Nanobody design against a glutaredoxin domain-containing protein

Target, a glutaredoxin domain-containing protein: MDDKKVLMITKIGCPYCERAKVVLNEALGGKYNDQIEFFVRENDMDRFGELKEKYQFLTVPTFIDKKTGAVLSDSKEETITDFMKEAVGY

Starting nanobody, numbered sequentially along the chain: EVQLVESGGGLVQPGRSLTLSCAASGFTFRYYAMGWYRQAPGKQRELVAAIRNGTTDYADSVKGRFTISRDNAKNSIYLQMNSLRPEDTALYYCARSTSLIDSEVLVWGQGTQVTVSS

Co-folded model of the target and the binder:
Amino acid sequence: MDDKKVLMITKIGCPYCERAKVVLNEALGGKYNDQIEFFVRENDMDRFGELKEKYQFLTVPTFIDKKTGAVLSDSKEETITDFMKEAVGY
Amino acid sequence: EVQLVESGGGLVQPGRSLTLSCAASGFTFRYYAMGWYRQAPGKQRELVAAIRNGTTDYADSVKGRFTISRDNAKNSIYLQMNSLRPEDTALYYCARSTSLIDSEVLVWGQGTQVTVSS
């Protein structure tokens, strides 16, 4: 069921979230997309609140390694790439 | 290699203060919640304090006496322990945890001994 290693948290109307998606899809060529659970705040407000309390992120987009609890709140290519390599291992 | 190295333990009299330090290496420090745990003889290891993004959580028994802090530039966390009591005697561990609350600890330090005794 939940075999995706990374959770990506976004919201509707979020320019930095759109930048992060461009990084994942274009700069990284979709390399990691099968390892990412894409979560939009507006699709489940209760789960969003639980995630925010558990992981204490302040902004979106936010990437979370589900195994380790590593958190990145950023939309830049370099930081997303470094985070995905650490979380996924390739 | 992922490592957490504690320091600053020692023997102190009741009512005194002590500062513990933990230096981390081998991982991207800013990504993780960090904490201090302690284990007294014959007891289970318990959370003392945890920190992520400036948000802290403390065990009830240490609130108002202990302060956790974090320096991402130095890959370190600290525990300022004031008004020490004999019941604070324990082996204190640095930990990298999965969350601030309801956390799992995947990486432990070796611990530093704190002994509070007359």

The structures here are computed, so every effect on binding is a prediction rather than a measurement.

Step 1 changes the nanobody's T to S at position 28 and N to D at position 53, and predicted affinity falls sharply. In the starting design, T28 in CDR1 hydrogen bonds to target E86, and N53 in CDR2 to the backbone of target Q56. The variant cannot be placed reliably on the target. Aspartate lacks asparagine's amide donor, which may break the backbone bond, but either mutation could be responsible. The starting design remains the baseline.

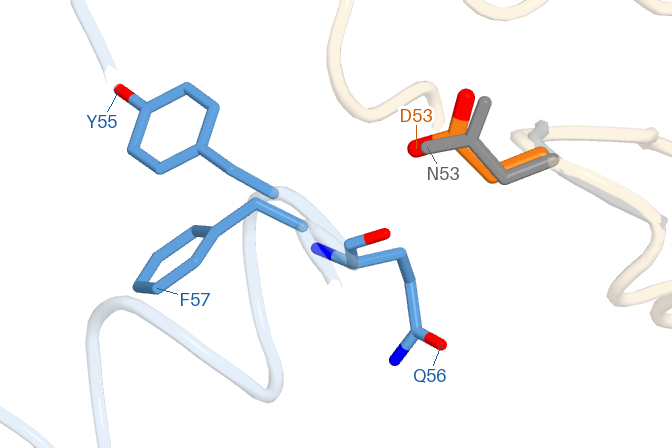
N to D at position 53, overlaid on the earlier pose, with the old side chain gray, the new one orange and target Y55, Q56 and F57 blue. Only one of the repeated predictions is pictured each time, with dashes for its possible hydrogen bonds; the text follows the consensus of the predictions, so the two can differ.

Step 2, Y to W at position 31 in CDR1, is predicted to stabilize the complex. Both residues lie against target A70, F83 and E86 and form a backbone-to-backbone hydrogen bond with target V71. Tryptophan trades contact with target L72 for D82, while nanobody T28 and Y32 lose their hydrogen bonds to target E86. The broader indole probably covers this patch between strand and helix well enough to outweigh those losses. W31 joins the baseline.

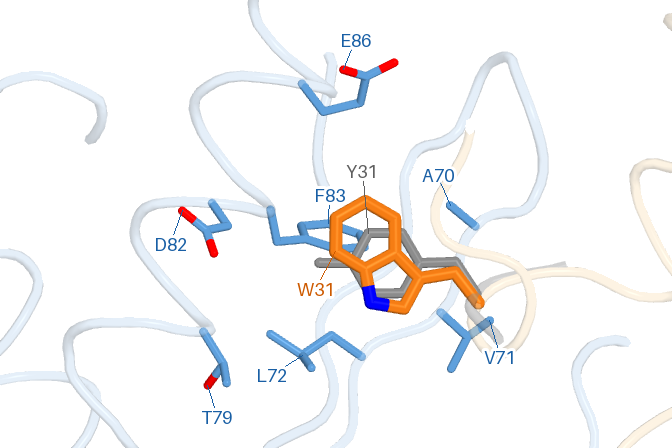
Y to W at position 31, with target A70, V71, L72, D82, F83 and E86.

Step 3, W to I at position 31, scores far below the new baseline. Where tryptophan spans the target surface from A70 to F83, isoleucine yields no dependable binding geometry. A short, branched side chain presumably cannot stand in for the flat ring, so W31 stays.

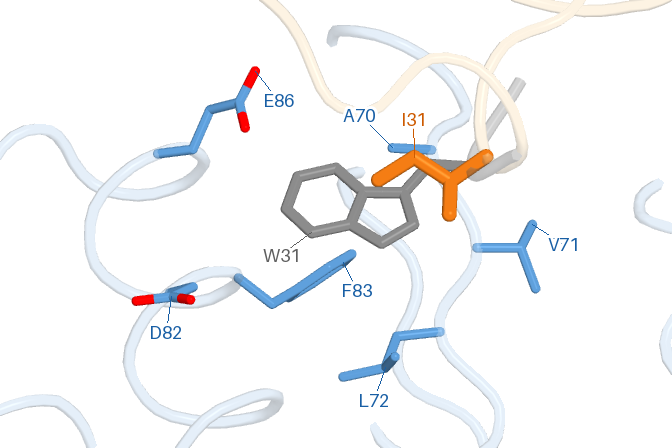
W to I at position 31, beside target A70, V71, D82, F83 and E86.

Step 4, R to H at position 96 in CDR3, is expected to reduce affinity greatly. R96 only grazes target T68, yet the histidine variant has no trustworthy placement. So faint a contact does not explain the loss, although arginine might help shape the loop from its base. R96 is retained.

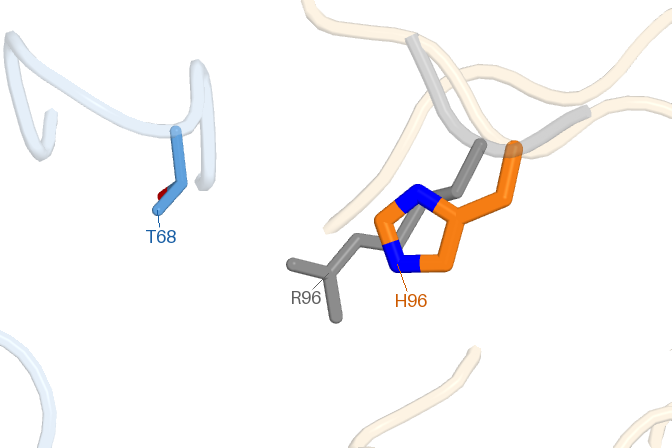
R to H at position 96, near target T68.

Step 5 combines Y to N at position 32 with R to Y at position 52 and ranks much lower. In the baseline, Y32 in CDR1 rests on target T68 and A70. R52 in CDR2 hydrogen bonds to the target backbone at Y55 and G69 and lies against Q56 and V71. The variant's position on the target is uncertain. Asparagine gives up aromatic surface and tyrosine cannot reproduce arginine's array of donors, so both may contribute. Neither is kept.

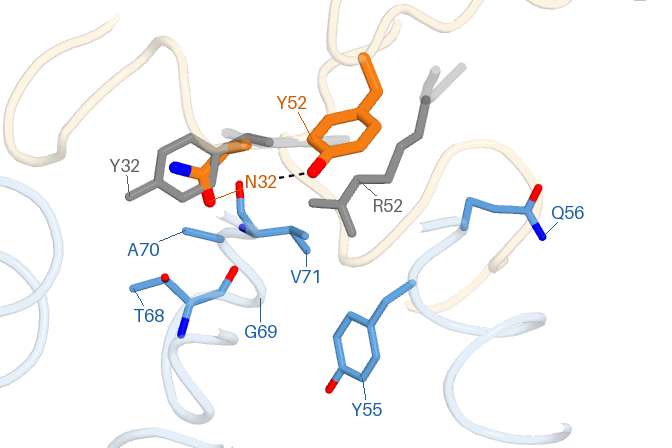
R to Y at position 52 and Y to N at position 32, with target Y55, Q56, T68, G69, A70 and V71.

Step 6, N to G at position 53, is predicted to destabilize the complex. The hydrogen bond to the backbone of target Q56 disappears, glycine makes no consistent contact, and nanobody R52 also loses its packing against that glutamine. The asparagine side chain seems to help hold CDR2 on this target loop, and it stays.

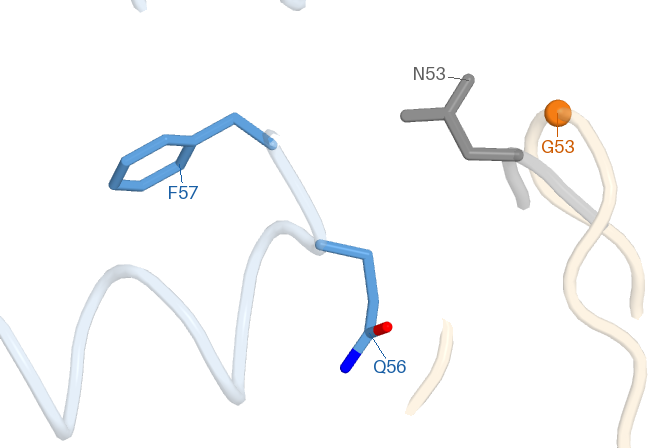
N to G at position 53, beside target Q56 and F57.

In step 7, S to D at position 99 in CDR3, predicted affinity falls steeply. Aspartate keeps serine's contact with target K54 and adds a salt bridge to it, while nanobody L106 gains contact with target T68. These gains do not account for the result. One possibility is that stripping water from the carboxylate costs more than the ion pair returns. The baseline keeps S99.

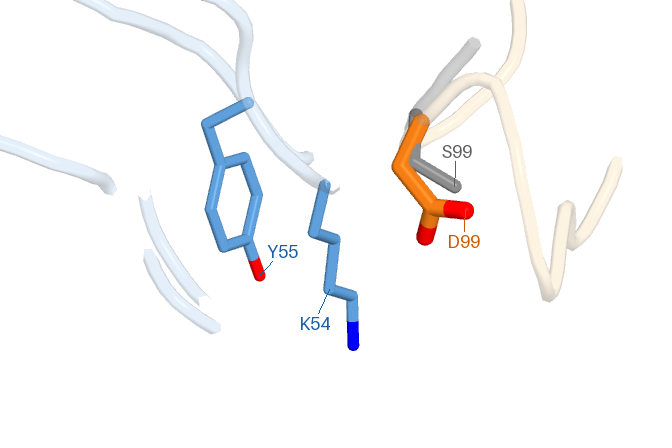
S to D at position 99, with target K54 and Y55.

Step 8, T to S at position 98 in CDR3, scores below the baseline. Threonine sits against target T68, whereas serine only skims target Y55, T68 and G69. Since both carry a hydroxyl, threonine's methyl group probably supplies the useful packing. The mutation is dropped.

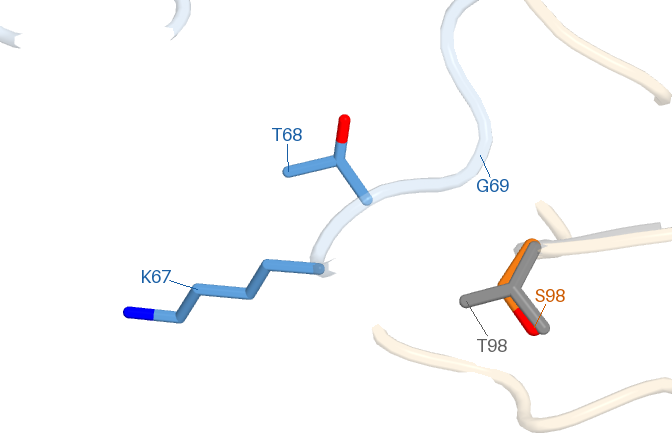
T to S at position 98, near target K67, T68 and G69.

In step 9, S to I at position 97 in CDR3, predicted affinity rises. Either residue makes only marginal contact with target T68, but nanobody L106 now settles against that threonine. The benefit may be indirect, with the branched side chain steadying the loop. The L106 contact alone is no guarantee, since it also appears in step 7. I97 is carried forward with W31.

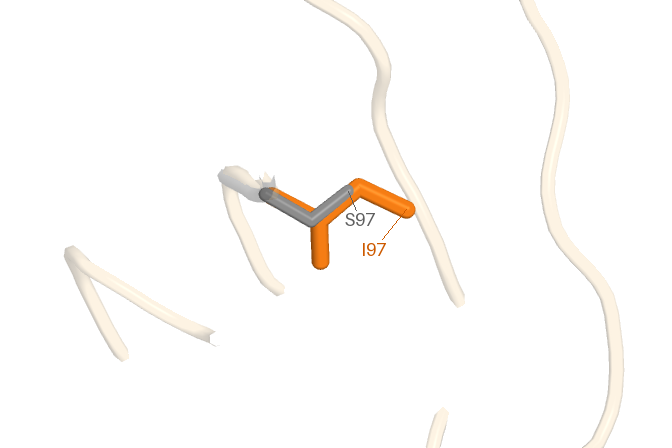
S to I at position 97, with no target residue close enough to draw.

Step 10 pairs W to Y at position 31 with Y to M at position 32 and is predicted to destabilize the complex severely. The baseline's W31 covers the patch around target F83 and its Y32 touches target A70, while the variant finds no reliable arrangement. Step 2 suggests that returning to tyrosine costs something, and losing the neighboring ring may add to that, though the methionine is not tested alone. Both mutations are discarded.

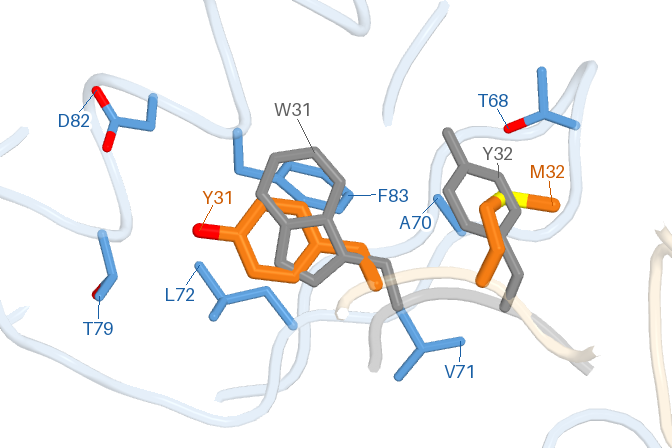
W to Y at position 31 and Y to M at position 32, with target T68, A70, V71, D82 and F83.

Step 11, R to E at position 52 with I to L at position 101, ranks far lower. Beforehand, R52 bonds to the backbone of target Y55 and G69, and I101 in CDR3 lies against target E53. Afterward, the binding geometry is unresolved. Glutamate cannot donate hydrogen bonds to backbone carbonyls, making the charge reversal the likelier cause, but the effects cannot be separated. The baseline is unchanged.

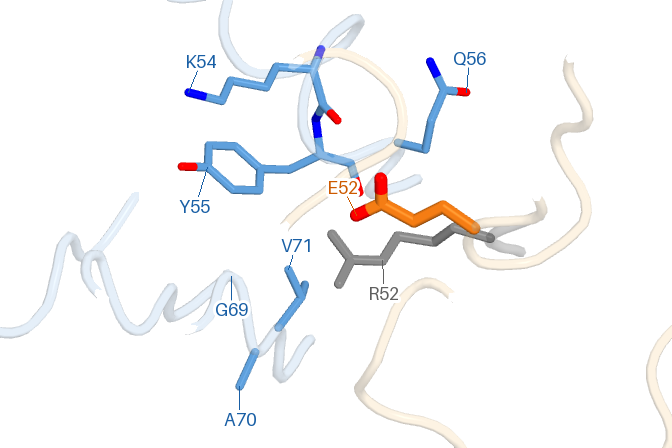
R to E at position 52, overlaid on the earlier pose, with target Y55, Q56, G69 and V71.

Step 12 makes W to I at position 31, now with I97 present, and scores far below the baseline. Isoleucine preserves the backbone hydrogen bond with target V71 and touches A70, V71 and F83, but loses D82 and E86 on the target helix. This suggests that the site rewards reach as well as hydrophobicity. Tryptophan remains.

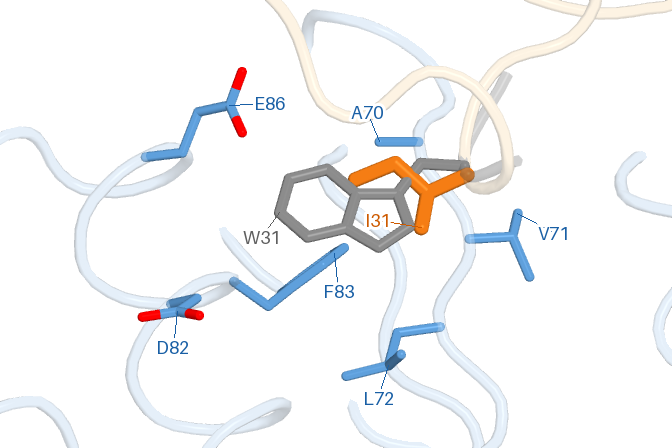
W to I at position 31, among target A70, V71, D82, F83 and E86.

Step 13, N to G at position 53 on the I97 baseline, is expected to reduce affinity. Glycine again gives up the bond to the backbone of target Q56 and offers no lasting contact in return. No neighboring contact is lost this time, which points to the asparagine's own bond, or perhaps to glycine's flexibility. N53 is kept.

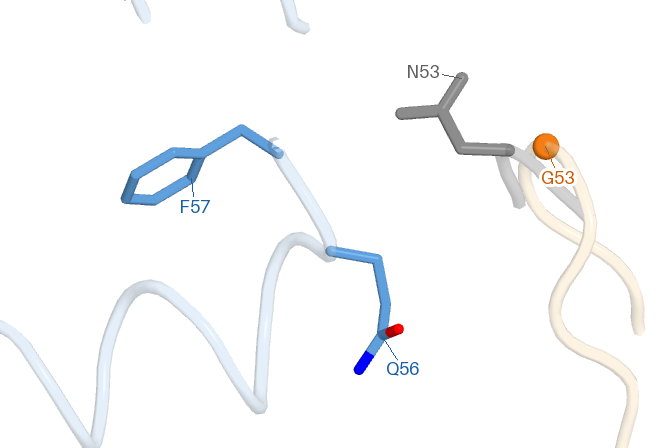
N to G at position 53, near target Q56 and F57.

Step 14 changes T to V at position 55 and I to Y at position 101, and the pair is expected to enhance affinity. In CDR2, valine stays against target Q56 without threonine's hydrogen bond to it. In CDR3, isoleucine's packing against target E53 gives way to tyrosine's light contact with E53 and Q56, and nanobody S99 loses contact with target K54. These thinner contacts do not explain the gain, and neither mutation can be credited alone. Both enter the baseline.

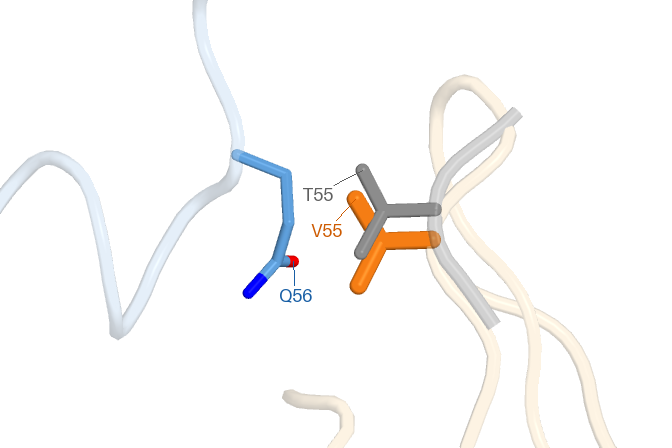
T to V at position 55, beside target Q56.

In step 15, W to I at position 31 on this updated baseline, predicted affinity falls a long way. As in step 12, isoleucine holds on to target A70, V71 and F83 but misses D82 and E86. The changes elsewhere apparently do not make up for the missing indole, and W31 stays.

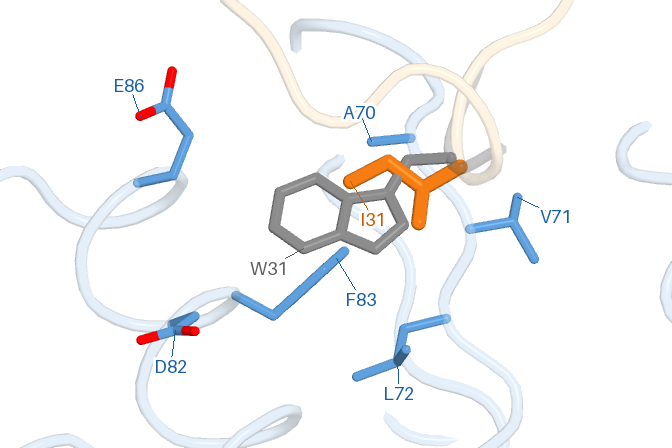
W to I at position 31, with target A70, V71, L72, D82, F83 and E86.

Step 16, L to I at position 100 in CDR3, ranks about level with the baseline. Both isomers rest against target Q56, so this contact seems indifferent to where the side chain branches. L100 is retained.

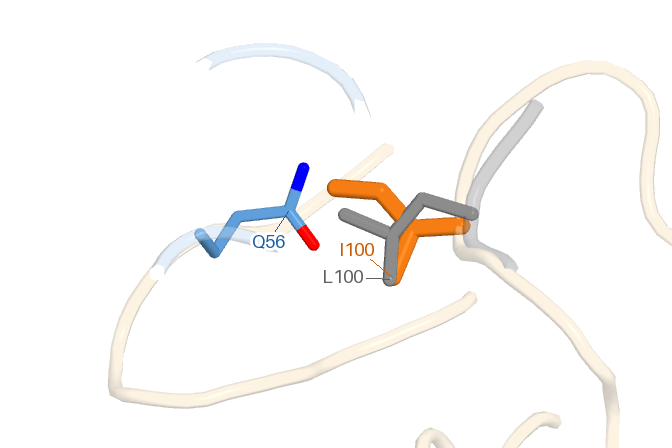
L to I at position 100, next to target Q56.

The best design is the one from step 14, which carries W31, V55, I97 and Y101. It ranks far higher than the start, and its interface is predicted with confidence.

Final nanobody: EVQLVESGGGLVQPGRSLTLSCAASGFTFRWYAMGWYRQAPGKQRELVAAIRNGVTDYADSVKGRFTISRDNAKNSIYLQMNSLRPEDTALYYCARITSLYDSEVLVWGQGTQVTVSS

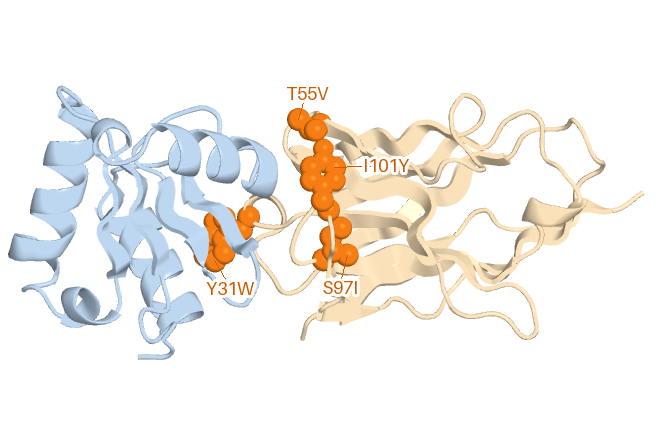
The final complex, with the target pale blue, the nanobody pale orange and side chains that differ from the start as orange spheres.

The predictions favor a broad aromatic side chain at nanobody position 31, with tryptophan the best of those tried, spanning target A70, D82, F83 and E86 while its backbone pairs with V71. Beside it, nanobody Y32 covers target A70. In CDR2 they favor hydrogen bond donors facing the target backbone, R52 for Y55 and G69 and N53 for Q56, although R52 is only ever changed alongside another residue. The nanobody's aliphatic V55 and L100 flank target Q56, and isoleucine serves about as well at 100. In CDR3, T98 and L106 meet target T68, and R96 and I97 are preferred despite little direct contact.

The predictions argue against isoleucine at nanobody position 31, glycine at 53, histidine at 96 and serine at 98, and, less directly, against replacing Y32 or R52. They also disfavor aspartate at 99, even though it forms a modeled salt bridge with target K54.